# An antibody Fv against a Paenibacillus DUF960 protein

The starting design was an antibody Fv set against the C-terminal end and nearby loops of a DUF960 domain-containing protein from Paenibacillus. Every structure here was computed, and every gain or loss in binding reflects how a prediction model judged the interface, not a measurement. Residues are numbered sequentially along each chain, without an antibody numbering scheme.

Target: MSSSFGSKRYVSRGVNKIVSPELQLTLRALVDEQVRNGLEMDYLQIFDLSIGEVHGRKVQKVMHRQEQPVRCKETILPSVRKPVNMTVWVIDSGDYVTMLLPSEY

Starting design: VH: QVQLKESGPGLVAPSQSLSITCTVSGFSDGRYMVHWVRQPPGKGLEWLGMMLGKSGAKYNSALKSRLSISKDNSKSQVFLKMNSLQTDDTAMYYCASKELGLHPAMEYWGQGTSVTVSS VL: DIVMTQSPSSLAMSVGQKVTMNCKSSQSLLEKLLGENVLAWYQQKPGQSPKLLIYFASDRASGVPDRFIGSGSGTDFTLTISSVEAEDLADYFCQQSLSDSITFGGGTKVEIK

The predicted pose of the binder on its target:
């Protein structure tokens, strides 16, 4: 039917309020990249977002991980205006895909 | 109008397995998740577990070795299986649900199905 | 697991009186990103399924009368029925959803004299 994470996309109230549209699109693009590359995808994609520094400037660090099979990839996003510390989930429910906070599940 | 209905065996012998089906209807987007909760006669509520995405679940840590939650999206059904039943597993079993992404509380409840574990 | 403790275990009130019941958690229920305490209250009338009254500690669920008032933060929470009615005879349970192992309080039984 649909490929992994290819169904209709939703964003929770909390993510919409706290995570910039630019960052939301970037996180989704990271999922889509792994799907496009043919990687085996877990239903739960986990984004551990943290604030880092490069040459004294704050940057967004993104730890993109899943549990089965275990995969973990860090990406540094130097152009994100307001870096955040938080965890975001992207869940494939089959008929739809939702980006949300763990506490909203 | 959201509706949940549990369907279970009623009576189960000790050491056997319990299987309960929750049939879900009425969510406008079809975006929901399901909790399982039980209540022994005259006692409080005990959370058993919740469905997570298309293939995952989280479980009550004390019971997780005996529990399995799964779903069939084509039938809008969520299943609870519990192994190695004993008499203290006698309870009313509920499914409870909510729309994804709003708040985490259990907005909608089924009427419950009574399960008695007796020799 | 987060332990949820309710008090009193039971109480009886006349119609029109104020009912207050308490729920304490073993750790803070504040979800800092949302600024919300992840605490719910449920009503269970005799012979019935639980019904959601309050979520996020103070937000009333749809169709819940304004006499039901949730308050508190952190580890200490209160459900108040401002003017109790005969139909409010029920057990009341608090519940945390902050952790991925959800727990309920032991309940408060409210009787109407």
């Amino acid at each position: 039917m649909s490929s992994s994470f290819g169904s209709k996309r939703y964003v929770s109230r909390g993510v919409n309020k706290i995570v910039s549209p630019e960052l939301q699109l970037t996180l989704r693009a990271l999922v889509d990249e792994q799907v496009r590359n043919g990687l085996e995808m877990d239903y739960l994609q986990i984004f551990d977002l943290s604030i880092g520094e490069v040459h004294g400037r704050k940057v967004q660090k993104v730890m993109h991980r899943q549990e089965q099979p275990v995969r973990c990839k860090e990406t540094i996003l130097p152009s994100v205006r307001k870096p955040v510390n938080m965890t975001v989930w992207v869940i494939d429910s089959g008929d739809y895909v939702t980006m949300l906070l763990p506490s909203e599940y | 109008q959201v509706q949940l209905k549990e369907s279970g065996p009623g009576l189960v012998a000790p050491s056997q397995s319990l299987s309960i089906t929750c049939t879900v209807s009425g969510f406008s987007d079809g975006r929901y998740m399901v909790h399982w909760v039980r209540q022994p006669p005259g006692k409080g509520l005990e959370w058993l577990g919740m469905m997570l995405g298309k293939s995952g679940a989280k479980y009550n840590s004390a019971l997780k070795s005996r529990l399995s939650i799964s779903k069939d999206n084509s039938k809008s059904q969520v299943f609870l299986k519990m192994n190695s039943l004993q008499t203290d597993d006698t309870a009313m079993y509920y499914c409870a649900s909510k729309e994804l992404g709003l708040h985490p509380a259990m907005e909608y409840w089924g009427q419950g199905t009574s399960v008695t574990v007796s020799s | 697991d987060i332990v949820m403790t309710q008090s009193p275990s039971s109480l009886a009130m006349s119609v029109g009186q104020k009912v207050t019941m308490n729920c304490k958690s073993s750790q803070s229920l504040l979800e800092k990103l949302l600024g919300e305490n992840v605490l719910a209250w449920y009503q269970q009338k005799p012979g019935q399924s639980p019904k959601l009254l309050i979520y996020f500690a103070s937000d009333r669920a749809s169709g819940v009368p304004d006499r039901f008032i949730g308050s508190g933060s952190g580890t200490d929470f209160t459900l108040t029925i401002s003017s109790v009615e005969a139909e409010d005879l029920a057990d009341y349970f608090c519940q945390q959803s902050l952790s991925d192992s959800i727990t309920f309080g032991g309940g408060t039984k409210v009787e109407i004299k």

Heavy M33, M50, L52, K98 and L100 gathered around the target's last residue, Y105. In CDR-H2, heavy K54 formed a salt bridge with target D92, while in CDR-H1, heavy R31 lay against target Y10 and Y96. The light chain reached target M86, L101 and S103 through CDR-L1.

## The loops around the target's C-terminus

The first variant changed G to N at heavy position 56 and P to L at heavy position 104. The glycine had grazed target Y43, and the proline had lain loosely beside target S103, E104 and Y105. The pair was predicted to be very harmful, and no reliable complex emerged. Glycine and proline both have unusual backbone preferences, so either replacement could have distorted its loop.

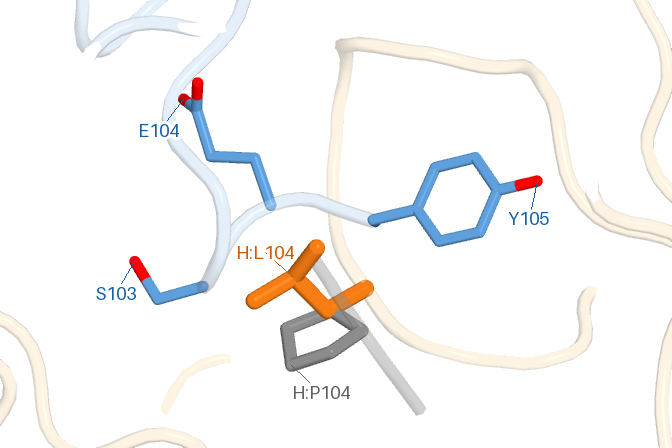
Heavy P to L at position 104 near target S103, E104 and Y105, with the old side chain gray, the new one orange and target residues blue. Here and below, any dashes link polar atoms that lie close in one sampled model; the description keeps to bonds found in a majority of the models.

The next change was L to Q at heavy position 52, where leucine had rested against target Y43 and Y105. The calculation strongly disfavored it and could not place the antibody with confidence. A polar amide was probably a poor substitute for a compact hydrocarbon between these aromatic rings.

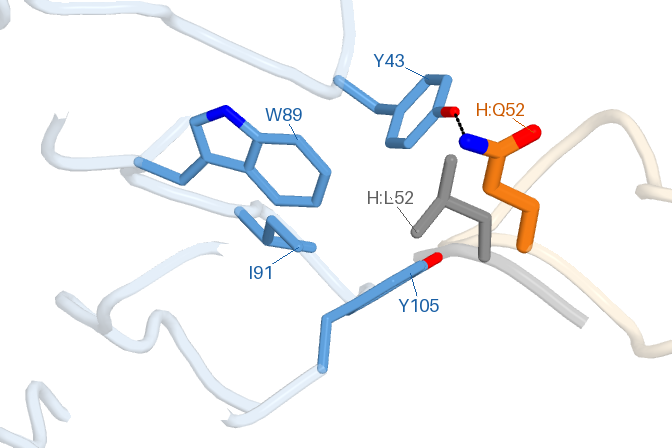
Heavy L to Q at position 52, with target Y43, W89, I91 and Y105.

In CDR-H3, a variant changed L to D at heavy position 102. The leucine had only brushed target R13. This was predicted to be helpful, and the variant became the current lead. The aspartate formed a salt bridge with R13, and heavy L100 gained contact with target T98, although heavy G101 lost its backbone hydrogen bond to R13. Pairing with the arginine apparently outweighed the nearby negative charge of target E104.

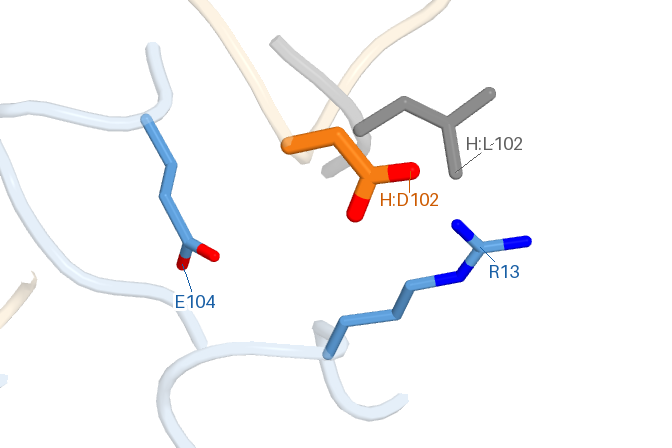
Heavy L to D at position 102, with target R13 and E104.

On that lead, P to E at heavy position 104 replaced the proline that skirted target S103, E104 and Y105. The calculation disfavored the change. The glutamate hardly reached S103, and light E31 lost its hydrogen bond to that serine. The proline may have mattered more for loop shape than for contact, and another acid near the target's acidic end may have added repulsion.

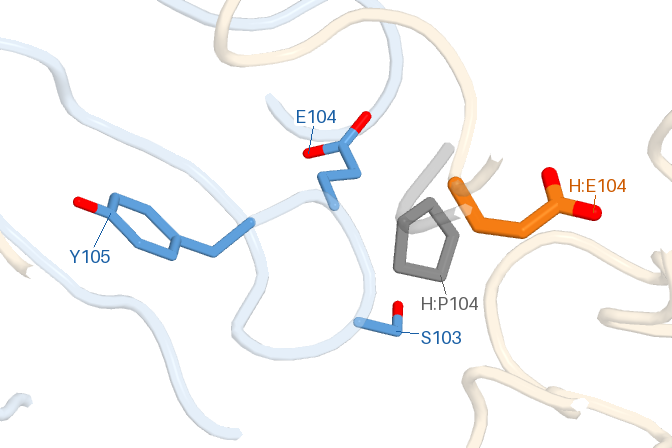
Heavy P to E at position 104, with target S103, E104 and Y105.

## CDR-H2 and CDR-L1

Heavy G53 sat close to target Y43, I91, D92, S93 and Y105 while making little contact. Changing G to Y at this position was predicted to be very harmful. The tyrosine packed against Y43 and S93, but heavy L52 lost Y43, and backbone hydrogen bonds from heavy Y32 to target Y96 and heavy M51 to target Y105 disappeared. Despite new contacts elsewhere, the ring seemed to have crowded the loop out of its seat.

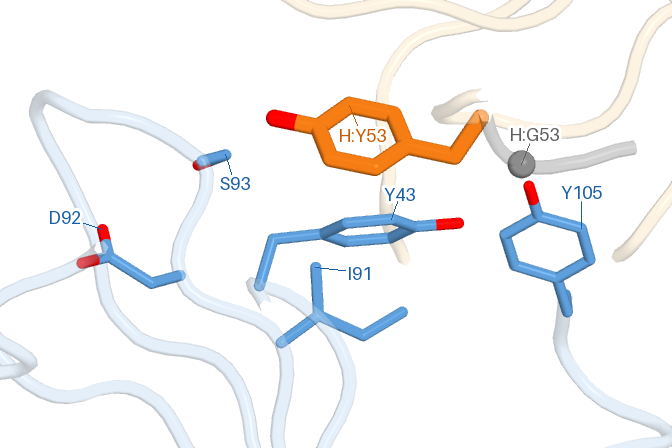
Heavy G to Y at position 53, with the old binder laid onto the new pose beside target Y43, I91, D92, S93 and Y105.

Next came K to G at heavy position 54. The lysine had lain along target D92, S93 and G94, holding D92 through both a salt bridge and a backbone hydrogen bond. The calculation disfavored this heavily, leaving no dependable pose. Glycine removed the charge and packing together, and probably loosened the backbone too.

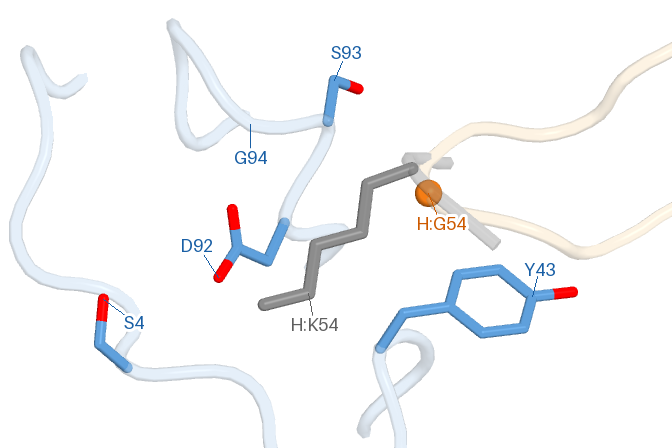
Heavy K to G at position 54, with target S4, Y43, D92, S93 and G94.

Another variant changed L to I at heavy position 52, the residue against target Y43 and Y105. It was predicted to be harmless, with no clear gain, so the current lead kept leucine. Isoleucine preserved both contacts and also reached target I91, suggesting that either aliphatic shape could fill the space.

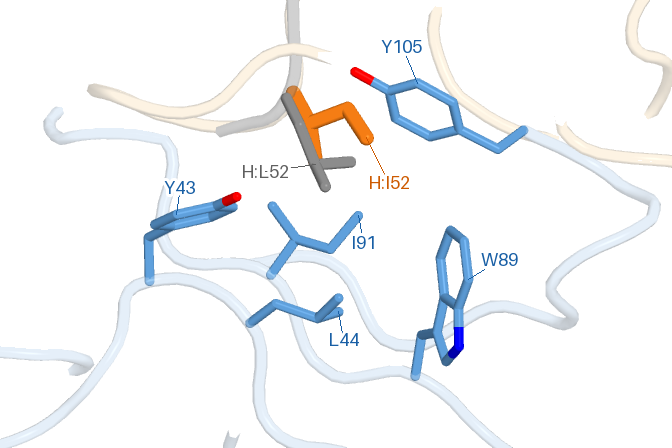
Heavy L to I at position 52, with target Y43, L44, W89, I91 and Y105.

S to F at heavy position 55 was then combined with E to S at light position 31. The serine had just skimmed target Y43, while the glutamate had packed against target S103 and hydrogen-bonded to it. Together they were strongly disfavored by the calculation, and the binding geometry became uncertain. Added bulk in CDR-H2, lost reach in CDR-L1, or both could have been responsible.

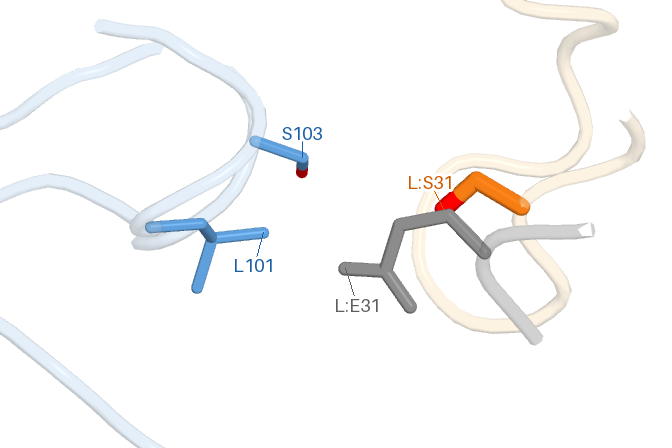
Light E to S at position 31, with target L101 and S103.

The same partner of target S103 was next altered alone, by E to Y at light position 31. This was predicted to be harmful. Tyrosine packed against target L101 and S103, and several contacts appeared elsewhere, but the hydrogen bond to S103 was gone. The extra packing may not have compensated for that polar interaction.

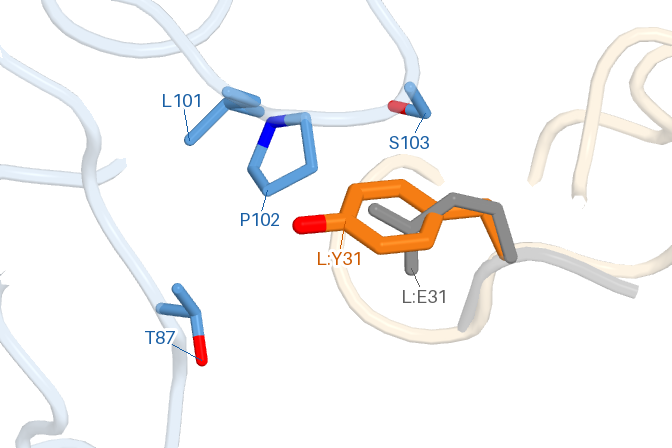
Light E to Y at position 31, with target T87, L101, P102 and S103.

## CDR-H3 and the adjoining CDR-H1

One variant changed L to R at heavy position 100 and D to R at heavy position 102. The leucine had nestled against target T98, L100 and Y105, and the aspartate had paired with target R13. The calculation came out strongly against the combination and found no convincing arrangement. One arginine brought charge into a largely nonpolar patch and the other faced a like charge, so either was a plausible cause.

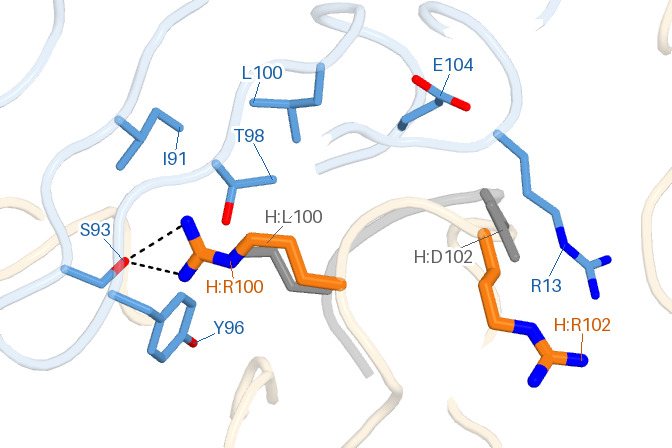
Heavy L to R at position 100 and D to R at position 102, with target R13, I91, S93, Y96, T98, L100 and E104.

The following variant changed D to E at heavy position 29 and G to P at heavy position 101. The aspartate had made no steady target contact, and the glycine had only grazed target L100 and E104. The calculation favored the pair, and both were carried into the current lead.

The longer glutamate formed a salt bridge with target K8 and a hydrogen bond with target Y10, while proline packed against target S12 and T98. Heavy D102 gave up its salt bridge with R13 and settled against S12, and heavy L100 lost T98. Greater reach and a stiffer CDR-H3 were both possible explanations, and their shares could not be separated.

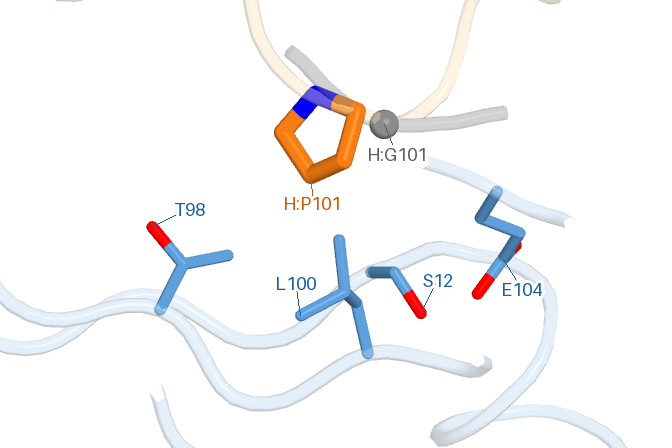
Heavy G to P at position 101, with target S12, T98, L100 and E104.

P to I at heavy position 101 then replaced the ring resting on target S12 and T98. It was predicted to be harmful. Isoleucine kept only S12, heavy D102 lost that serine, and heavy K98 lost a hydrogen bond to the backbone of target Y105. The salt bridge from heavy E29 also vanished. These scattered losses suggested that proline had helped hold the loop in place.

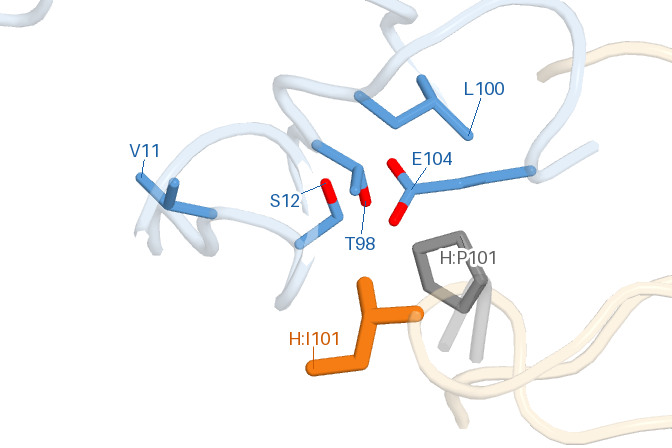
Heavy P to I at position 101, with target V11, S12, T98, L100 and E104.

## The aromatic patch at Y105 and Y96

At heavy position 33, M to V shortened a side chain that packed against target Y105. The change was favored by the calculation and joined the current lead. Valine still touched Y105, heavy K58 reached target W89, and heavy P101 met target Y96. Heavy R31 took over from heavy Y32 in making a backbone hydrogen bond to Y96, while heavy E29 lost its target contacts. The smaller residue may have let the loops settle better, though the contacts gave no single explanation.

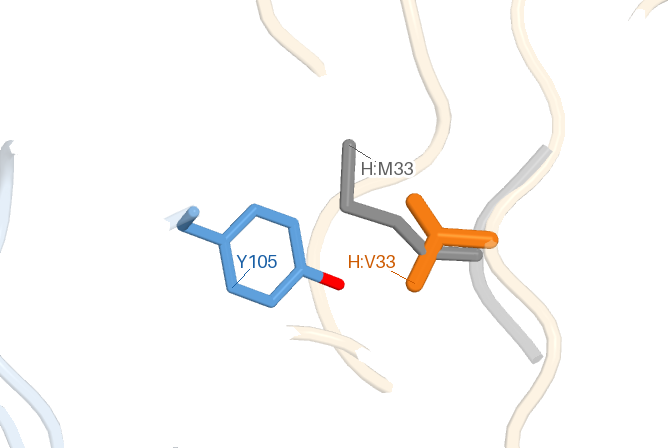
Heavy M to V at position 33, with target Y105.

L to Y at heavy position 52 put a ring where leucine had met target Y43 and Y105. The prediction was that this would be very harmful. Tyrosine kept both contacts and added target W89, but heavy K58 lost W89 and heavy M51 lost its backbone hydrogen bond to Y105. Taken with glutamine and isoleucine, this pointed to a site selective for both size and nonpolar character.

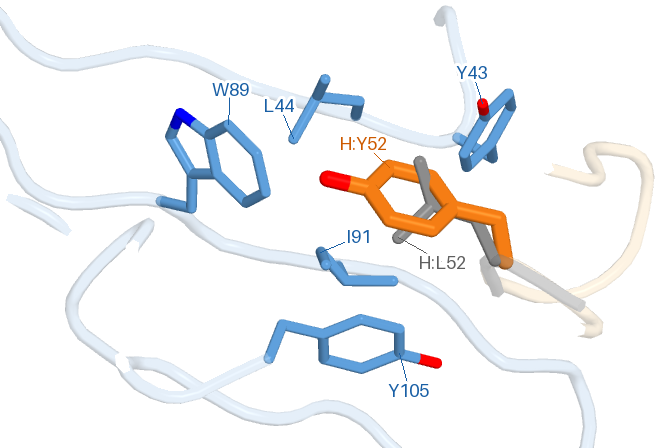
Heavy L to Y at position 52, with target Y43, L44, W89, I91 and Y105.

A further change, R to D at heavy position 31, replaced the arginine that lay against target Y10 and Y96 and made a backbone hydrogen bond to the latter. It was strongly disfavored by the calculation. Aspartate hydrogen-bonded to target S93 and still touched Y96 but no longer reached Y10, and heavy P101 slipped off Y96 and Y105. A short acid probably could not replace a long, positive side chain against aromatic faces.

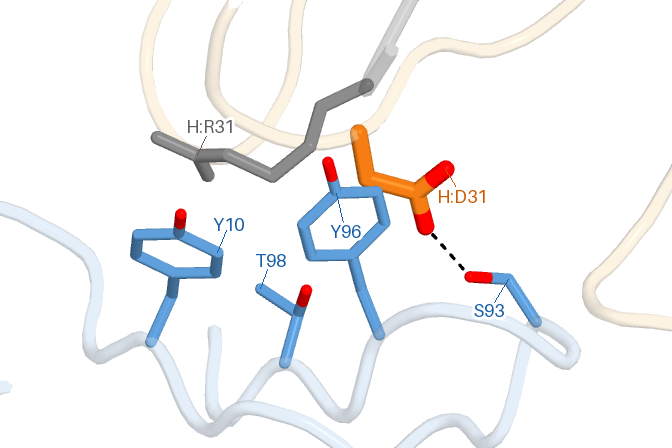
Heavy R to D at position 31, with target Y10, S93, Y96 and T98.

## The whole interface

The best design carried four heavy-chain changes: D to E at position 29, M to V at 33, G to P at 101 and L to D at 102. Its interface was modelled with confidence, and it was predicted to bind far better than the start.

Final design: VH: QVQLKESGPGLVAPSQSLSITCTVSGFSEGRYVVHWVRQPPGKGLEWLGMMLGKSGAKYNSALKSRLSISKDNSKSQVFLKMNSLQTDDTAMYYCASKELPDHPAMEYWGQGTSVTVSS VL: DIVMTQSPSSLAMSVGQKVTMNCKSSQSLLEKLLGENVLAWYQQKPGQSPKLLIYFASDRASGVPDRFIGSGSGTDFTLTISSVEAEDLADYFCQQSLSDSITFGGGTKVEIK

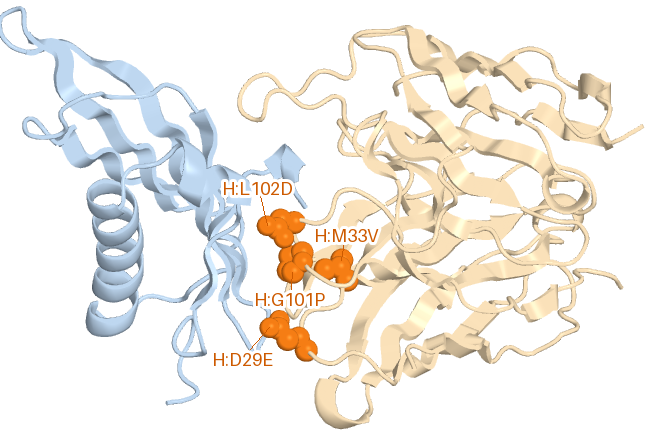
The final complex, with the target pale blue, the binder pale orange and the side chains that differ from the start as orange spheres.

The predictions favored a close, nonpolar fit around target Y105 and Y43, with valine at heavy 33, leucine or isoleucine at heavy 52, and glycine at heavy 53. They favored lysine at heavy 54 for target D92, arginine at heavy 31 for target Y10 and Y96, and glutamate at light 31 beside target S103. In CDR-H3 they preferred prolines at heavy 101 and 104 and aspartate at heavy 102, which ended up hydrogen-bonded to the backbone of target R13.

They disfavored aromatic bulk at heavy 52 or 53, a polar amide at heavy 52, removal or reversal of the positive charges at heavy 54 and 31, and paired arginines at heavy 100 and 102. Added contacts were a poor guide when they came at the cost of existing hydrogen bonds around the target's C-terminus.